Reading the thioredoxin active-site face, one substitution at a time

What does a binder do with an exposed tryptophan? That is the most distinctive feature of this site: a broad, flat aromatic side chain beside the active-site cysteines that bacterial thioredoxin uses to reduce disulfide bonds. Around it lie small loop residues, a buried-looking acid and a short strand edge.

The target is thioredoxin, with this sequence: MTDTQQIITLNQDNFDSTISQGVTLVDFYADWCGPCRMLTPVLEEIVKVMAGKLRVGKVDIDANQKIAGTFSVTSVPTMILFKDGKEVNRLVGLRDLDGLKQFVSTVI

The binder is a nanobody, a single antibody domain, and the starting design reads: QVQLVESGGGLVQPGGSLRLSCAASGITISDSVMGWYRQAPGKQRELVARSSSDDITYYADSVKGRFTISRDNDKSTVYLQMNSLKPEDTAVYYCNIWENYLGYGFLRFSWGQGTQVTVSS

This is the structural model for those sequences.
Amino acid sequence: MTDTQQIITLNQDNFDSTISQGVTLVDFYADWCGPCRMLTPVLEEIVKVMAGKLRVGKVDIDANQKIAGTFSVTSVPTMILFKDGKEVNRLVGLRDLDGLKQFVSTVI
Amino acid sequence: QVQLVESGGGLVQPGGSLRLSCAASGITISDSVMGWYRQAPGKQRELVARSSSDDITYYADSVKGRFTISRDNDKSTVYLQMNSLKPEDTAVYYCNIWENYLGYGFLRFSWGQGTQVTVSS
Repeated sequence: MTDTQQIITLNQDNFDSTISQGVTLVDFYADWCGPCRMLTPVLEEIVKVMAGKLRVGKVDIDANQKIAGTFSVTSVPTMILFKDGKEVNRLVGLRDLDGLKQFVSTVI
Repeated sequence: QVQLVESGGGLVQPGGSLRLSCAASGITISDSVMGWYRQAPGKQRELVARSSSDDITYYADSVKGRFTISRDNDKSTVYLQMNSLKPEDTAVYYCNIWENYLGYGFLRFSWGQGTQVTVSS
């Protein structure tokens, strides 16, 4: 669970515990969102490249309306960077690997 | 600036029908995803129906066979035809739209103010 090299599916049951320690990148998405699907392989790559430094999770905003509302997510994809349970930055829209590396480097 | 105006809510008896309308301004809806959500007292807002730009539709299990989403792109309006209404359908119904910003790699969504539907038992 915690040192997985895969994107973690997040919901009400595991969201808080997943973001509580260390640095976690959370992708807010919807199943029918084209740019969200294009982002998935980039997230899979950054999970591998940043193994041990970064945890990556994803939240389906239709299934998790309360979580999306708590963070005022109104666009997909939205990526929120958490450090020790607190939001420290966010990014809206599809990015390539270099762009995402630059984004997470602000914290790790 | 996108604005969404819902109408058509009201009080109906069980078994009755209502047709909700959502007029959108500030956007071309032909390539947008539009949907209806509802929020009953004490519950989370839930997806009821969704229509994509290519007429692919989704319905929550609780409304399948009773509700029909449709759109009129020329009028920038999405509709929800609600038949065989039940007391558990009582809620505020919200329209939403997902704007395509594909050149920037995202979709943005906007909500209407909501329209009350009350099905008296």

Everything said here about structure or binding comes from computation; nothing has been measured.

Residues are numbered sequentially along each chain. The tryptophan is the target's Trp32. In the starting model, the binder meets it with Val33 from CDR1, Arg50 from CDR2, and Trp98 and Leu107 from CDR3. Arg50 also forms a salt bridge with the target's Asp62. Further along CDR3, Phe106 rests on the target's Val92 and Gly93, while Phe109 covers Ile61, Val73 and Thr74. Backbone hydrogen bonds tie binder residues 105, 107 and 109 to the target's Leu94, Val76 and Thr74.

1. After V33L in CDR1 and F109I in CDR3, does binding to the target go down? Prediction: no, it stays about level, and the parent sequence remains the starting design. Leu33 still rests on the target's Trp32. Ile109 keeps the backbone bond to Thr74 but loses contact with Ile61 and Val73, while the binder's Trp98 gains Thr74 and Ser75. Perhaps those gains offset the losses.

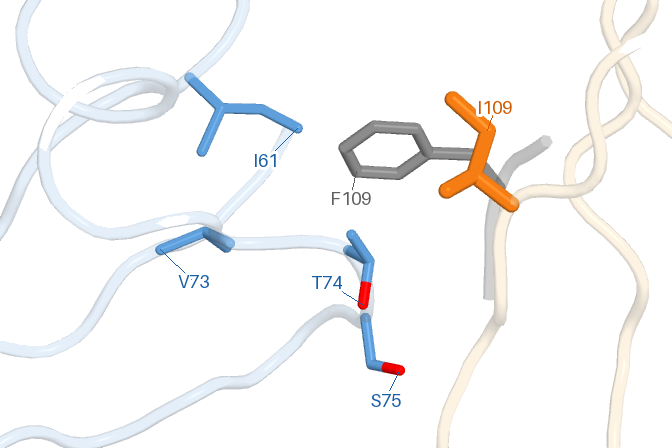
Substitution F109I near the target's Ile61, Val73, Thr74 and Ser75, with the old side chain gray, the new one orange and the target blue. Only one of the repeated predictions is pictured each time, with dashes for its possible hydrogen bonds; the text goes by what most predictions agree on, which may be fewer bonds.

2. How does the pair R108L and F109E, side by side in CDR3, change affinity for the target? Prediction: it probably raises it, and both substitutions enter the parent sequence. Arg108 only grazes Thr74 and Ser75; Leu108 packs on Thr74 and makes a backbone bond there. Glu109 gives up Phe109's contacts. The binder also shifts: Phe106 leaves Val92 and Gly93 for Trp32, Cys33 and Val76, and Trp98 reaches Thr74 and Ser75. The better use of Trp98 may help, but the two substitutions cannot be separated.

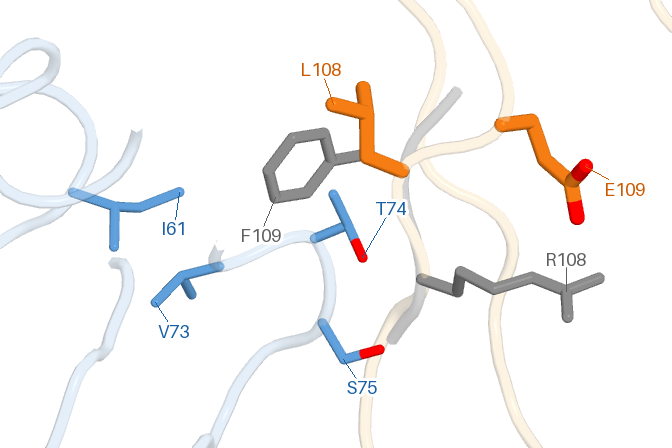
Substitutions R108L and F109E beside the target's Ile61, Val73, Thr74 and Ser75.

3. Would F106Y and L108F, both in CDR3, damage the interface? Prediction: yes, binding likely suffers badly, and the parent sequence stands. There, Phe106 lies on the target's Trp32 and Cys33 with a backbone bond to Val76, and Leu108 sits on Thr74. With the variant, the model no longer settles on a trustworthy placement. Tyrosine's added polar hydroxyl may suit this greasy contact poorly, though L108F could share the blame.

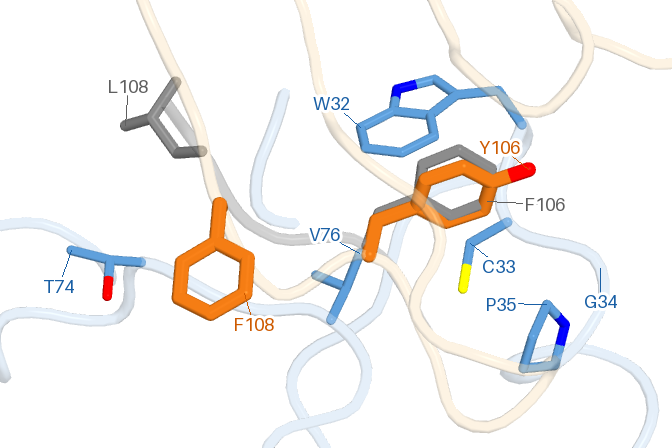
Substitutions F106Y and L108F, drawn with the target's Trp32, Cys33, Gly34, Pro35, Thr74 and Val76.

4. With G105Q and F106P in the same loop, does binding go down? Prediction: yes, a long way, so neither is carried forward. Gly105 merely skims the target's Pro35, Val76 and Pro77, whereas Phe106 covers Trp32 and Cys33. No reliable docking remains for the variant. Proline lacks the aromatic ring and stiffens the backbone, a plausible reason for the loss, but the glutamine came with it.

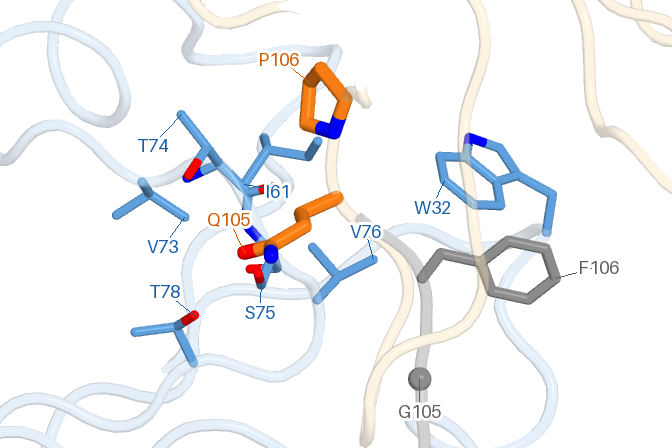
Substitutions G105Q and F106P, laid onto the earlier design's pose, near the target's Trp32, Ile61, Val73, Thr74, Ser75, Val76 and Thr78.

5. How do Y104F and L108F together change affinity? Prediction: they probably lower it, and the parent sequence is kept. Both new CDR3 residues hold their predecessors' contacts: Phe104 a backbone bond to the target's Leu94, Phe108 its packing and backbone bond at Thr74. The losses are elsewhere, where framework residues Tyr37 and Arg45 let go of Asp62 and Gln65. Losing those polar contacts may account for the drop.

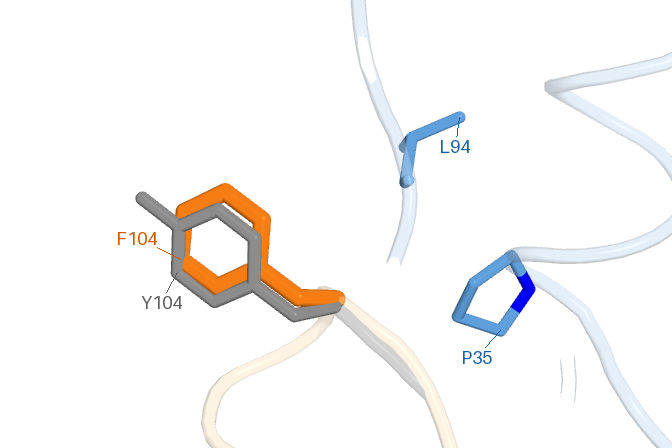
Substitution Y104F beside the target's Pro35 and Leu94.

6. Can we say whether Y104I and F106I damage the interface? Prediction: yes, binding likely suffers severely, and the parent sequence does not change. The binder shifts. Ile104 loses the backbone bond to Leu94, which Gly105 picks up, and Ile106 moves from Trp32 and Cys33 to Val92 and Gly93. Leu107 now covers Trp32 and Cys33, but Tyr37 and Arg45 lose their contacts at Asp62 and Gln65. Isoleucine has no flat ring to offer, which may be part of the cost.

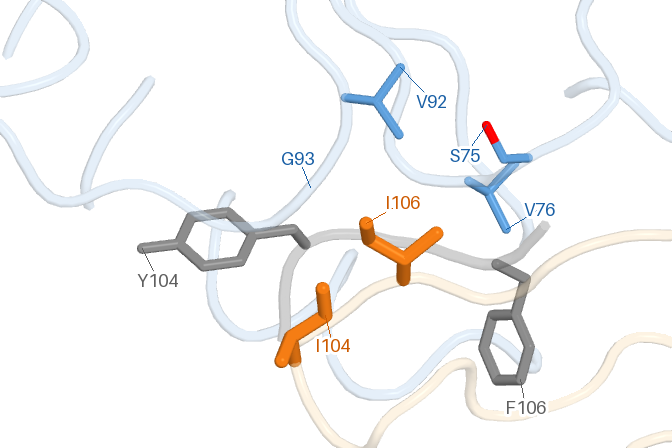
Substitutions Y104I and F106I, with the old binder laid onto the new pose, near the target's Ser75, Val76, Val92 and Gly93.

7. After W98H and G105S in CDR3, is binding going down? Prediction: yes, and steeply; the parent sequence holds its place. Trp98 is its widest contact, spanning the target's Trp32, Ile61, Thr74, Ser75 and Val76, while Gly105 offers only marginal touches. The variant has no dependable modelled interface. Histidine is smaller and more polar than tryptophan, so it probably cannot cover the same surface, though G105S is not excluded as a contributor.

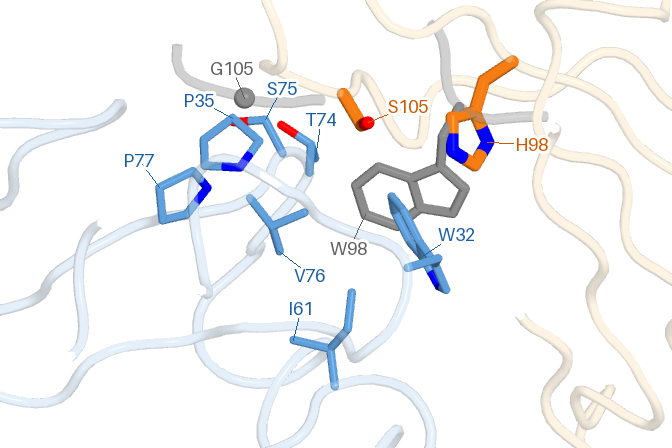
Substitutions W98H and G105S, with the target's Trp32, Pro35, Ile61, Thr74, Ser75, Val76 and Pro77.

8. How does V33L in CDR1, joined by Y104S in CDR3, change affinity? Prediction: it probably lowers it, and the parent sequence stays. Yet Leu33 still packs on the target's Trp32, as Val33 does, and Ser104 keeps the backbone bond to Leu94. The listed contacts therefore do not explain the decline, nor do they show which substitution causes it.

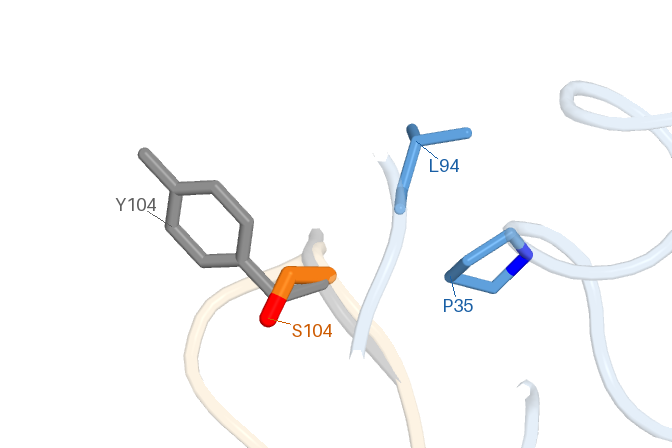
Substitution Y104S beside the target's Pro35 and Leu94.

9. Does combining R50G in CDR2 with F106H in CDR3 harm the interface? Prediction: yes, binding likely suffers heavily, and both are left behind. In the parent sequence, Arg50 packs on the target's Trp32 and pairs its positive charge with Asp62; Phe106 covers Trp32 and Cys33. The variant gives no believable placement. Glycine has no side chain to reach the acid, a likely handicap, but F106H changes a second central contact at the same time.

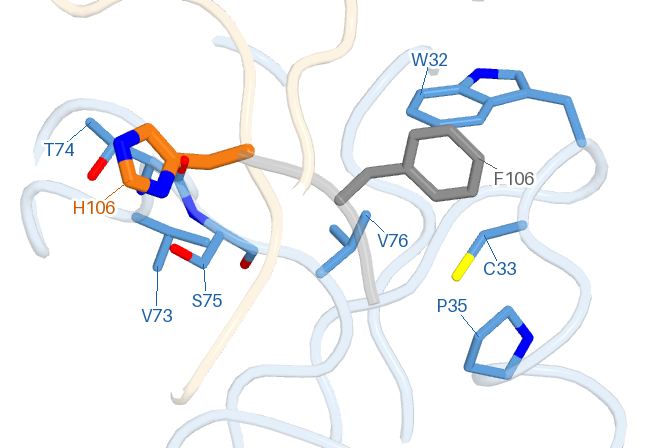
Substitution F106H, laid onto the earlier design's pose, near the target's Trp32, Cys33, Pro35, Val73, Thr74, Ser75 and Val76.

10. Put W98T and L108H into CDR3: does binding go down? Prediction: yes, very far, leaving the parent sequence as it was. Trp98's broad footprint and Leu108's packing on the target's Thr74 are both put at risk, and the model finds no docking worth trusting. Threonine is far too small to replace an indole ring across that surface, a probable reason, although L108H may add to the harm.

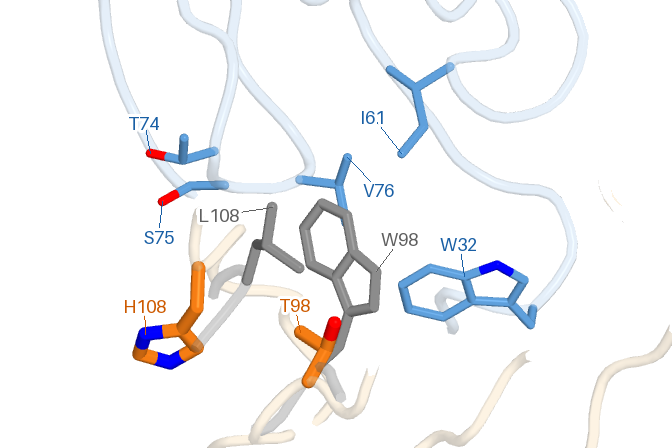
Substitutions W98T and L108H, laid onto the earlier design's pose, near the target's Trp32, Ile61, Thr74, Ser75 and Val76.

11. How do R50T in CDR2 and G105Q in CDR3 change affinity? Prediction: they probably lower it drastically, so the parent sequence goes on unchanged. Arg50 holds the salt bridge to the target's Asp62, while Gly105 lies lightly against Pro35, Val76 and Pro77. No settled interface survives in the model. Threonine is short and uncharged, so the pairing with Asp62 is unavailable; how much G105Q contributes is unresolved.

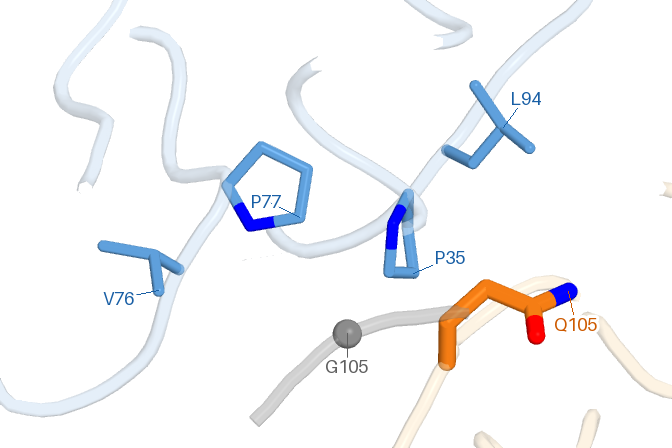
Substitution G105Q near the target's Pro35, Val76, Pro77 and Leu94.

12. Would R50L and L107P damage the contact between binder and target? Prediction: yes, binding likely suffers greatly, and the parent sequence survives intact. Leu107 only brushes the target's Thr74 and Ser75 here, whereas Arg50 engages both Trp32 and Asp62. The variant's placement is unreliable. Leucine could still be greasy against Trp32, but it cannot answer the acid's charge, which may matter more. Proline in CDR3 is a second possible cause.

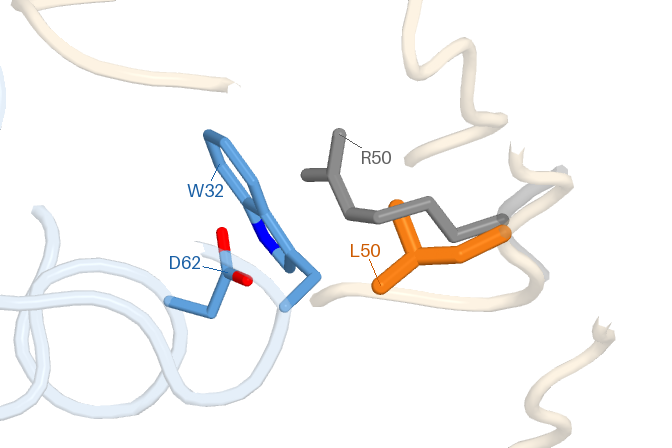
Substitution R50L, laid onto the earlier design's pose, near the target's Trp32 and Asp62.

13. If position 50 becomes proline and position 107 valine, R50P with L107V, does binding go down? Prediction: yes, by a large margin, and neither substitution is retained. Again Arg50's packing on Trp32 and salt bridge to Asp62 are at stake, and again no firm docking emerges. Proline carries no charge for the target's acid, the likelier weakness, while L107V is a milder change at a lightly touching position. The pair still leaves the cause open.

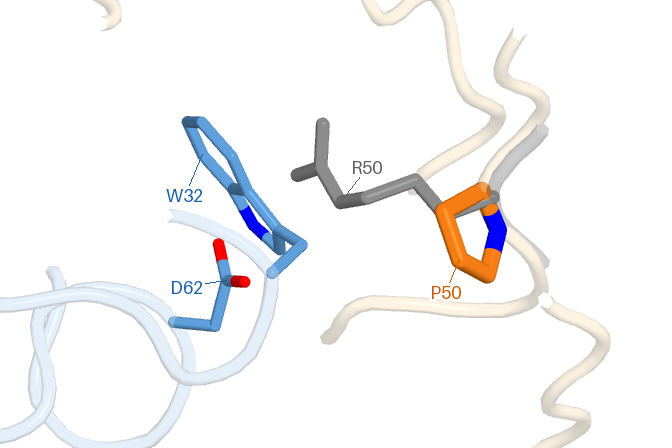
Substitution R50P, laid onto the earlier design's pose, near the target's Trp32 and Asp62.

14. How does Y104K, together with G105L, change affinity? Prediction: it probably lowers it, and the parent sequence is retained. Lys104 preserves the backbone bond to the target's Leu94, and Leu105 even gains packing on Gly93 in place of Gly105's faint touches. On contacts alone, this looks harmless. They do not explain the decline, so an added contact is no guarantee of a better prediction.

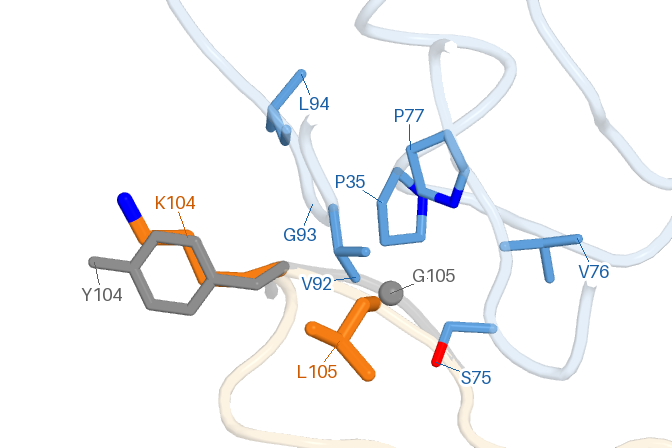
Substitutions Y104K and G105L near the target's Pro35, Ser75, Val76, Pro77, Val92, Gly93 and Leu94.

15. Can we tell whether W98V and L107Q damage the interface? Prediction: yes, binding likely suffers profoundly, and the parent sequence stays in force. Trp98 covers the target's Trp32, Ile61, Thr74, Ser75 and Val76; Leu107 has only slight contact with Thr74 and Ser75. The model loses its confident placement. Valine is hydrophobic but small, so greasiness alone may not replace tryptophan's breadth. L107Q remains a possible accomplice.

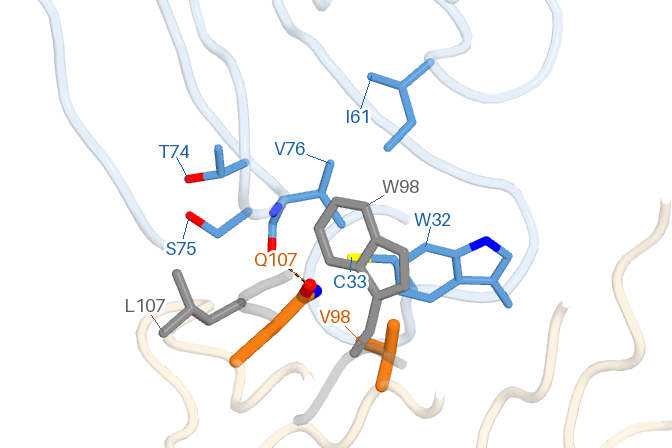
Substitutions W98V and L107Q near the target's Trp32, Cys33, Ile61, Thr74, Ser75 and Val76.

16. After W98S and F106M, two changes in CDR3, is binding going down? Prediction: yes, dramatically, and the parent sequence is untouched. Both original aromatics lie on the target's Trp32, with Phe106 also on Cys33 and Trp98 extending to Thr74 and Ser75. Neither replacement yields a credible interface. Removing two aromatic rings from one patch is the likely problem, but their separate shares are unknown.

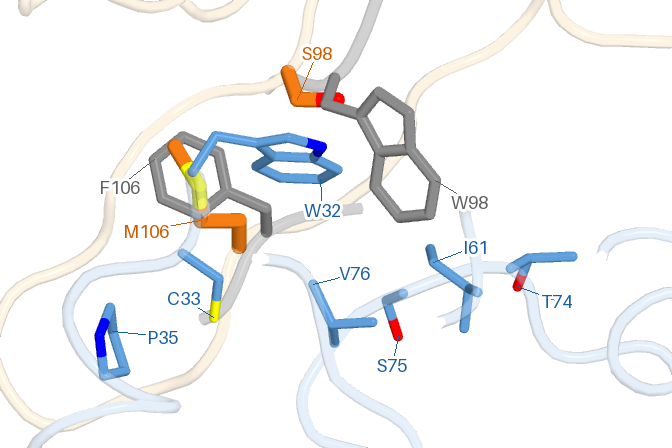
Substitutions W98S and F106M near the target's Trp32, Cys33, Pro35, Ile61, Thr74, Ser75 and Val76.

17. How do G105F and L107F, on either side of Phe106, change affinity? Prediction: they probably raise it, and both join the parent sequence. Phe105 packs on the target's Pro35 and Leu94, with a backbone bond to Leu94. Phe107 takes over Trp32, Cys33 and Val76, including the backbone bond to Val76, as Phe106 turns to Val92. Glu109 now packs on Thr74 and bonds to it through its backbone. Tyr37 and Arg45 lose their contacts at Asp62 and Gln65, but the new aromatic packing may outweigh that.

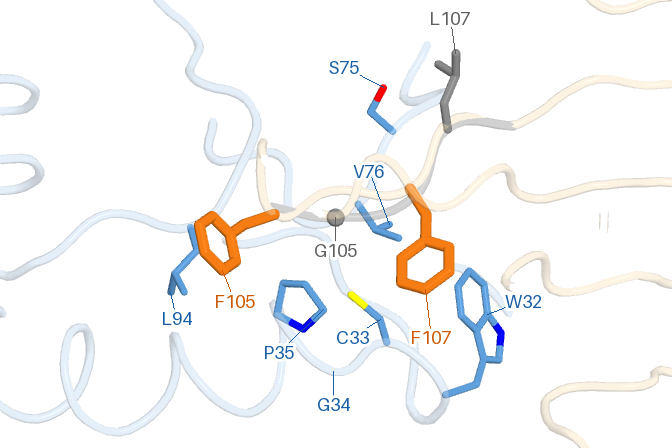
Substitutions G105F and L107F near the target's Trp32, Cys33, Gly34, Pro35, Ser75, Val76 and Leu94.

18. Does S52T in CDR2, paired with G103E in CDR3, damage the interface? Prediction: no, it likely benefits binding, and both substitutions are carried forward. Ser52 barely reaches the target's Trp32, while Thr52 packs on it; threonine's extra methyl group may help. Glu103, like Gly103, has no steady contact with the target. The contacts point towards S52T, but without a separate test G103E cannot be dismissed.

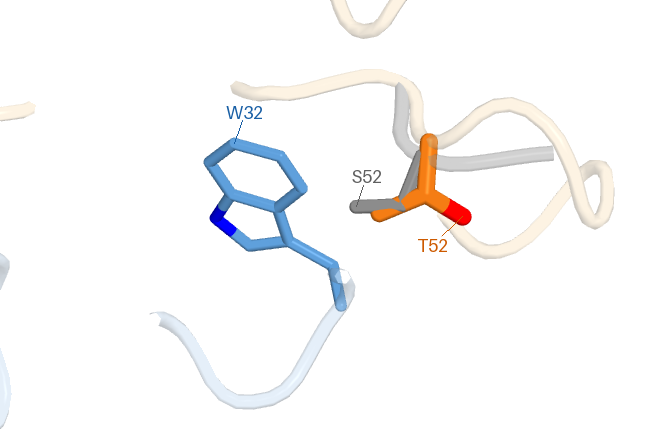
Substitution S52T beside the target's Trp32.

19. With W98S and L108S in CDR3, does binding go down? Prediction: yes, enormously, and the parent sequence is kept. Trp98 still spans Trp32, Ile61, Thr74, Ser75 and Val76, while Leu108 now only skims Thr74 and Ser75. The variant has no trustworthy docking. Serine is small and polar, so it probably cannot fill the space of tryptophan; L108S may play a lesser part.

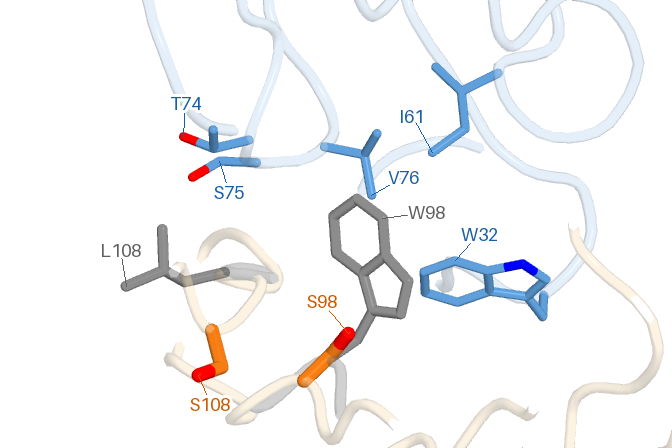
Substitutions W98S and L108S near the target's Trp32, Ile61, Thr74, Ser75 and Val76.

The best design overall is therefore the parent sequence from variant 18, carrying S52T, G103E, G105F, L107F, R108L and F109E. It is predicted to be far better than the starting design, with a confident modelled interface: QVQLVESGGGLVQPGGSLRLSCAASGITISDSVMGWYRQAPGKQRELVARSTSDDITYYADSVKGRFTISRDNDKSTVYLQMNSLKPEDTAVYYCNIWENYLEYFFFLESWGQGTQVTVSS

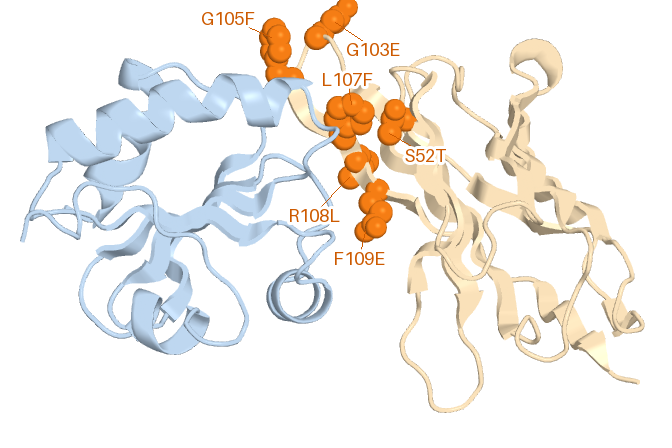
The whole final complex, with the target pale blue, the binder pale orange and the side chains that differ from the start shown as orange spheres.

So what does this target want from a binder? The predictions favor a large aromatic at position 98, set against the target's Trp32 and the loop from Thr74 to Val76. Histidine, threonine, valine and serine there all appear in heavily losing variants, though always with a partner. They also favor arginine at 50, which can both lie on Trp32 and pair with Asp62; every uncharged replacement tried coincides with a collapse, again never alone.

In CDR3, phenylalanines at 105, 106 and 107 form the favored set, covering Pro35 and Leu94, then Val92, then Trp32, Cys33 and Val76. Phe106 has no successful replacement here, even among other hydrophobic residues. At 105, glutamine, serine and leucine all sit in losing pairs, so the benefit of phenylalanine may depend on its partner at 107. Backbone bonds to Leu94, Val76 and Thr74 accompany this arrangement, and prolines at 106 and 107 occur only in failures.

Small hydrophobic contact from Val33 and Thr52 completes the cover over Trp32. Leucine at 108 and glutamate at 109 arrive together in a winning pair, so their credit stays shared, while phenylalanine, histidine and serine at 108 appear only in losing ones. Tyr104 is best left alone, although the contacts do not fully say why. Above all, the predictions favor keeping the tryptophan and arginine anchors and adding aromatic surface around them, while avoiding small or polar replacements at the center.